Target: DUF59 domain-containing protein from Sphingomonadales (possibly a single domain of it).

Target sequence: MGGAEAAANPIAGQISAPAKNATVSDELARITKAVAALCPDDAEIGFEYDGKLRINIDLRKLEDLVKVEILLPGMCGGIFSDAQRGMVENRPFLHRLTALVDR

Starting nanobody, numbered sequentially along the chain: QVQLVESGGGLVQAGGSLRLSCAASGFTSDDVIYHWYRQAPGKEREWVAAIAVLIGYTHYADSVKGRFTISRDNAKNTVYLQMNSLKPEDTAVYYCNVKVYDENYTAENYWGQGTQVTVSS

All structures and binding effects described here are computed predictions, not measurements.

## Mutant 1: Y101->S and Y105->I

Problem: In the binder's CDR3, Y101 hydrogen-bonds to target E69 and packs against E69 and R85, while Y105 lies against target R85 and M87. Which way does predicted affinity move with Y101->S and Y105->I?

Solution: Downward, so the starting design remains the running best. No reliable pose emerges. Losing the rings may strip away useful packing, but neither substitution can be blamed individually.

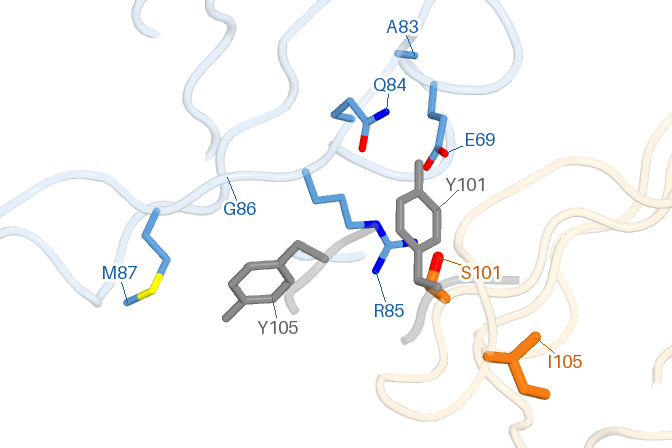
Y101->S and Y105->I overlaid on the earlier pose near target E69, R85 and M87, with old side chains gray, new ones orange and target residues blue. In every panel, a dashed line is a polar contact in that particular model; the text counts only contacts that most of the models share.

## Mutant 2: Y101->M

Problem: This time only binder Y101, the partner of target E69 and R85, changes. Is the Y101->M mutant predicted to bind more strongly?

Solution: No, more weakly, and its placement is uncertain. Methionine is hydrophobic but lacks the flat ring and hydroxyl, either of which may be needed.

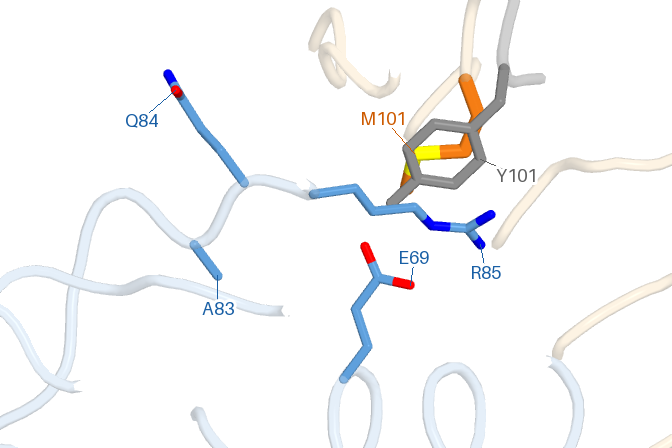
Y101->M beside target E69 and R85.

## Mutant 3: I55->L

Problem: Binder I55, in CDR2, rests on E63 and V66 of a target helix. Does I55->L lose predicted affinity?

Solution: No, it is about preserved, and I55 stays. Leucine keeps both contacts, as might be expected of an isomer. Binder W47 also reaches target P73 and G74, and binder Y57 reaches V66, without evident benefit.

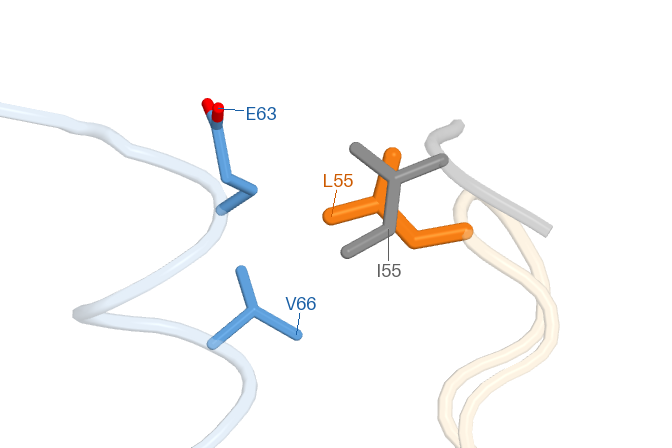
I55->L with target E63 and V66.

## Mutant 4: A107->N

Problem: Binder A107, in CDR3, only grazes Q84 on a target strand. Where does A107->N take the predicted affinity?

Solution: Upward, making this mutant the running best. Asparagine packs against Q84 and hydrogen-bonds to the backbone of target R85. Its amide probably satisfies a backbone group in a way alanine's methyl cannot.

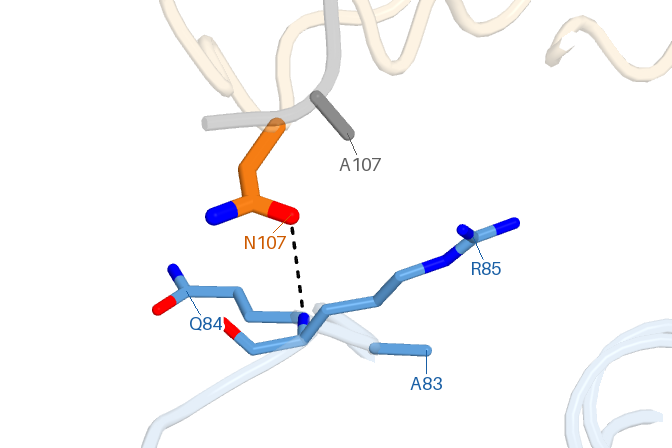
A107->N alongside target A83, Q84 and R85.

## Mutant 5: N107->S

Problem: Binder N107 now touches target Q84 and bonds to the R85 backbone. Is the N107->S mutant a stronger binder in the prediction?

Solution: No, a weaker one, so N107 stays. Serine loses both interactions and merely brushes target A83. Although polar, it is probably too short.

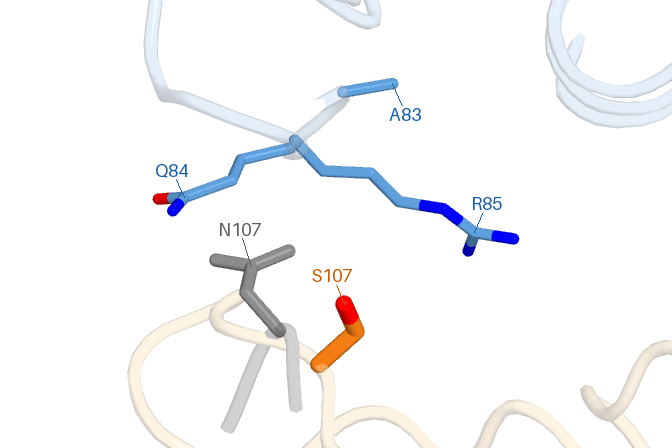
N107->S near target A83, Q84 and R85.

## Mutant 6: Y101->E

Problem: Binder Y101 sits against an acidic and a basic target residue, E69 and R85. Does Y101->E cost predicted affinity?

Solution: Yes, a great deal, and no dependable pose is found. Glutamate could in principle pair with R85, but it gives up the ring and may be repelled by E69.

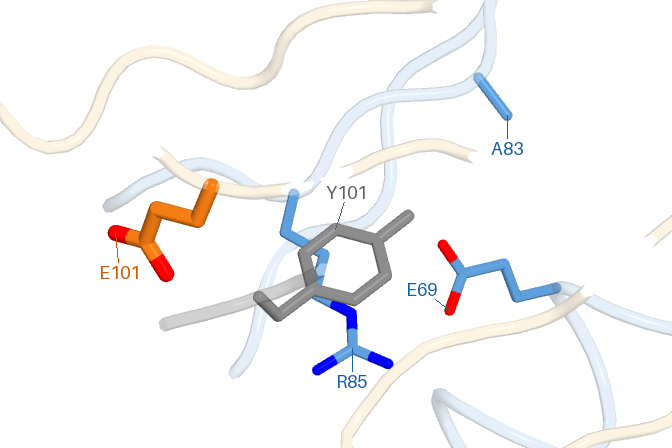
Y101->E with target E69, A83 and R85.

## Mutant 7: Y57->L

Problem: Binder Y57, in CDR2, leans on K67 and I70 of the target helix. Which way does predicted affinity go with Y57->L?

Solution: It stays about level, and Y57 is retained. Leucine touches the same residues, suggesting that nonpolar bulk is enough here in this design.

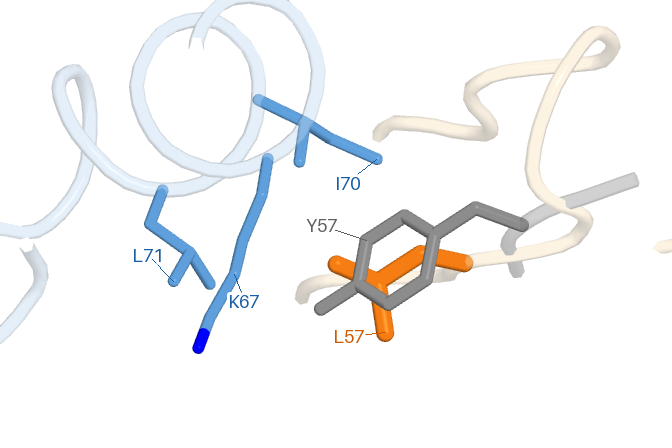
Y57->L next to target K67, I70 and L71.

## Mutant 8: A52->M

Problem: Binder A52, in CDR2, makes only glancing contact with target V66 and I70. Is the A52->M mutant predicted to bind more tightly?

Solution: No, far more weakly, with no trustworthy pose. A light contact need not mean spare room: methionine may crowd the helix or disturb the binder's own loop.

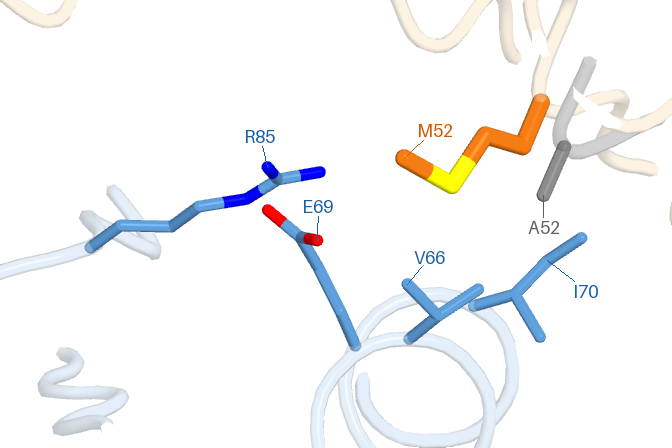
A52->M facing target V66, E69 and I70.

## Mutant 9: Y101->K

Problem: Binder Y101 hydrogen-bonds to target E69 and also touches R85. Does the Y101->K mutant lose predicted affinity?

Solution: Yes, heavily, and the complex cannot be modelled with confidence. Lysine could complement E69 but would bring positive charge near R85. Since glutamate also fares badly, charge seems a poor replacement for the ring.

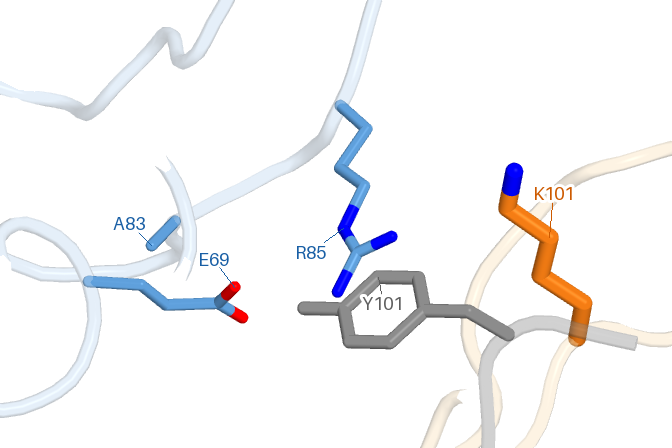
Y101->K superimposed on the earlier pose, with target E69, A83 and R85.

## Mutant 10: N107->D

Problem: Binder N107 lies on target Q84 and bonds to the R85 backbone. In which direction does N107->D shift predicted affinity?

Solution: Downward, so N107 stays again. Aspartate only skims target A83 and Q84, and the backbone bond disappears. It has asparagine's shape but cannot donate a side-chain hydrogen bond, a plausible reason for the loss.

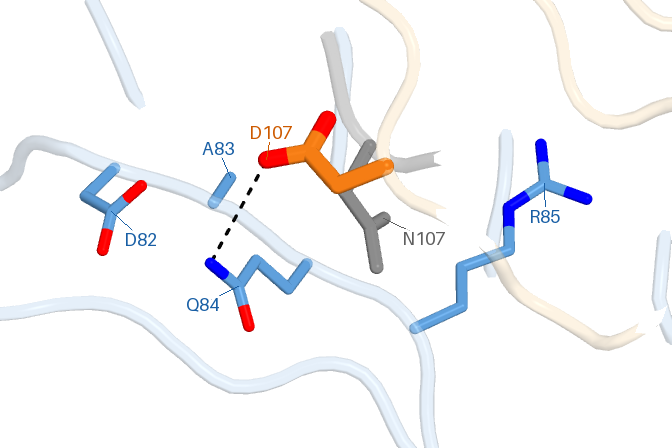
N107->D near target D82, A83, Q84 and R85.

## Mutant 11: Y101->L

Problem: Binder Y101 both packs on target E69 and R85 and bonds to E69. Is Y101->L predicted to give a stronger binder?

Solution: No, a much weaker one, without a settled pose. As with methionine, hydrophobicity alone appears insufficient, though these mutants do not separate the ring's role from the hydroxyl's.

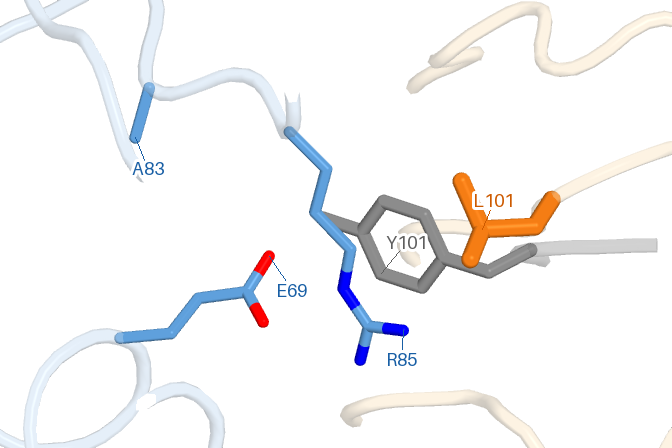
Y101->L beside target E69, A83 and R85.

## Mutant 12: I55->Y

Problem: In the running best, binder I55 contacts target E63, V66 and K67. Does I55->Y give up predicted affinity?

Solution: No, it gains greatly, and this mutant becomes the running best. Y55 packs on E63 and V66, though not K67, while binder Y57 now packs on and hydrogen-bonds to E63. Since leucine changed little, the broader ring may cover the helix better and help position Y57.

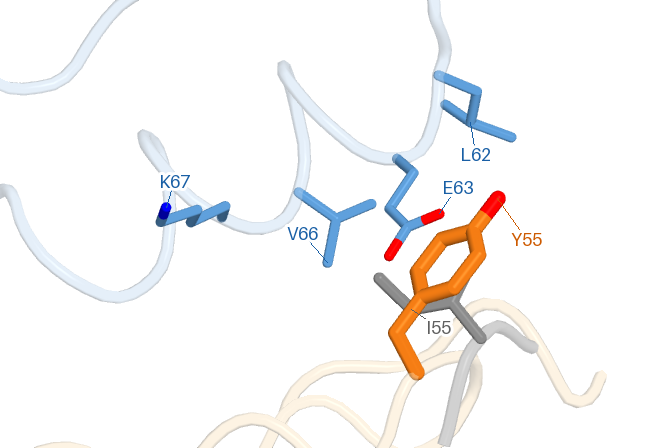
I55->Y against target L62, E63, V66 and K67.

## Mutant 13: Y105->D and N107->Q

Problem: Binder Y105 currently rests on target M87, and binder N107 engages Q84 and the R85 backbone. Which way does predicted affinity move with Y105->D and N107->Q together?

Solution: Upward, and both substitutions enter the running best. D105 packs against target R85 and forms a salt bridge with it. Q107 hydrogen-bonds to the backbone of target A83, while binder K99 loses its bond to that backbone. Charge pairing and a longer amide could each help, but their contributions are not isolated.

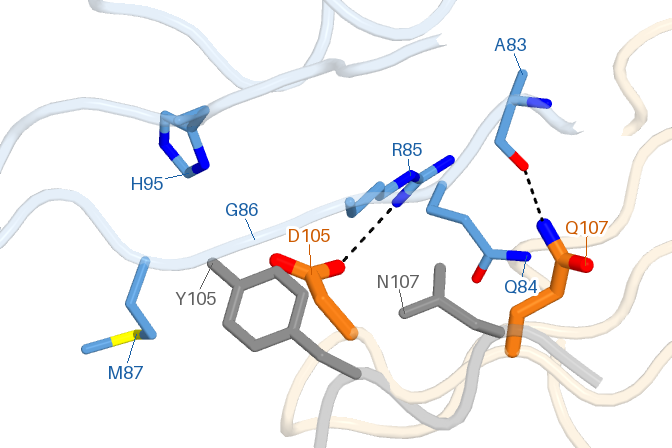
Y105->D and N107->Q near target A83, Q84, R85 and M87.

## Mutant 14: H59->I

Problem: Binder H59, in CDR2, sits against the target's hydrophobic I70 and L71. Is the H59->I mutant a stronger binder by prediction?

Solution: No, a weaker one, so H59 stays. Isoleucine touches the same residues, and the contacts do not explain the drop.

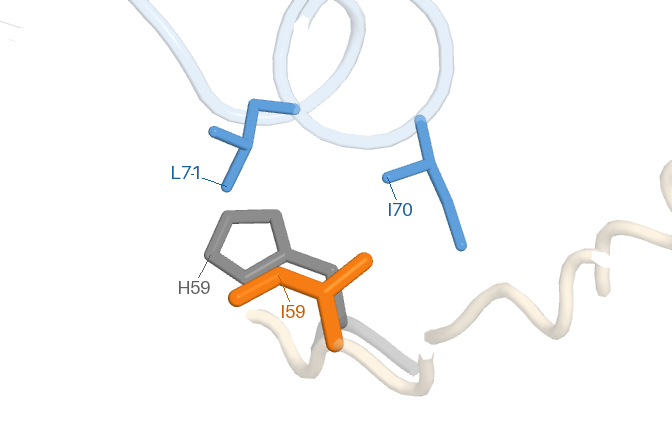
H59->I with target I70 and L71.

## Mutant 15: Y101->L and D105->S

Problem: Binder Y101 holds target E69 and R85, and binder D105 pairs with R85. Do Y101->L and D105->S together reduce predicted affinity?

Solution: Yes, sharply, and neither is kept. Neither new side chain maintains contact with the target, and binder K99 takes over the A83 backbone bond from Q107. Y101->L was already very damaging alone, so the cost of losing the salt bridge is unknown.

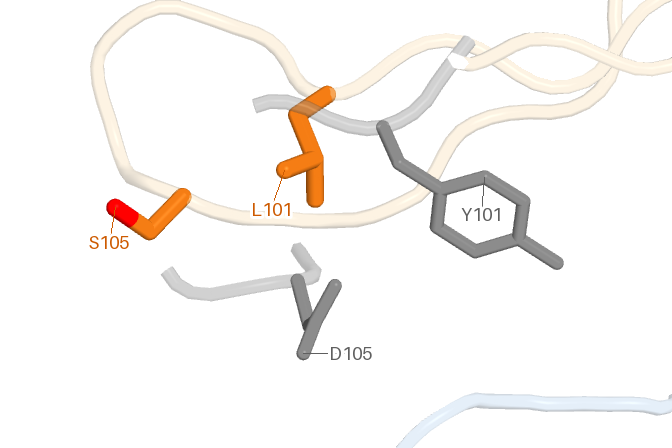
Y101->L and D105->S, with the earlier binder laid onto the mutant's pose.

## Mutant 16: A52->P

Problem: Binder A52 still just grazes target V66 and I70. Where does predicted affinity go with A52->P?

Solution: Steeply downward, so A52 stays. Proline packs on both residues, but its surroundings shift: binder I33 trades target E69 for V66, binder W47 leaves P73 and G74 for I70, and binder H59 reaches K67. As with methionine, extra bulk may upset the fit, and proline's rigid backbone could add strain.

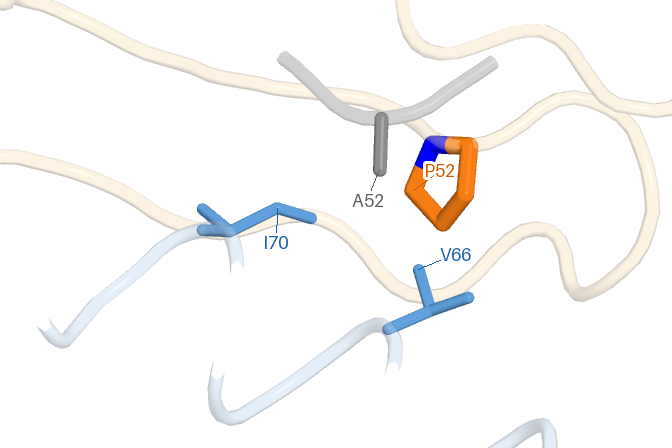
A52->P facing target V66 and I70.

## What the target wants

The best design overall is mutant 13, carrying I55->Y, Y105->D and A107->Q relative to the start. Its predicted binding is far better than the starting design's, and its interface is modelled with confidence.

Final sequence: QVQLVESGGGLVQAGGSLRLSCAASGFTSDDVIYHWYRQAPGKEREWVAAIAVLYGYTHYADSVKGRFTISRDNAKNTVYLQMNSLKPEDTAVYYCNVKVYDENDTQENYWGQGTQVTVSS

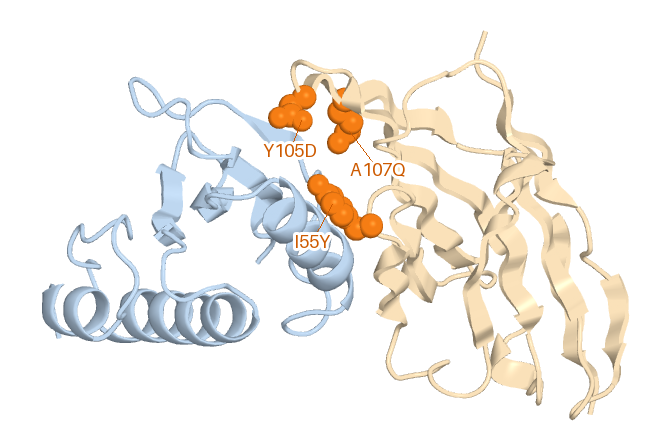
The whole final complex, target pale blue and binder pale orange, with side chains that differ from the start as orange spheres.

Along the target helix, the predictions favor broad packing. Binder Y55 covers E63 and V66, where tyrosine outperforms isoleucine. Binder I33, A50, Y57 and H59 surround target I70, and framework W47 lies on target P73 and G74. Binder position 57 tolerated leucine, but only before tyrosine there gained its bond to E63.

Around target E69 and R85, the predictions favor tyrosine at binder position 101 over every replacement tried. Binder D31 and D105 offer negative charge to R85, and an amide at binder position 107 reaches the target backbone nearby: asparagine, or glutamine in combination with D105.

The predictions disfavor small, aliphatic or charged replacements for binder Y101, methionine or proline in place of the small A52, isoleucine at 59, and serine or aspartate at 107.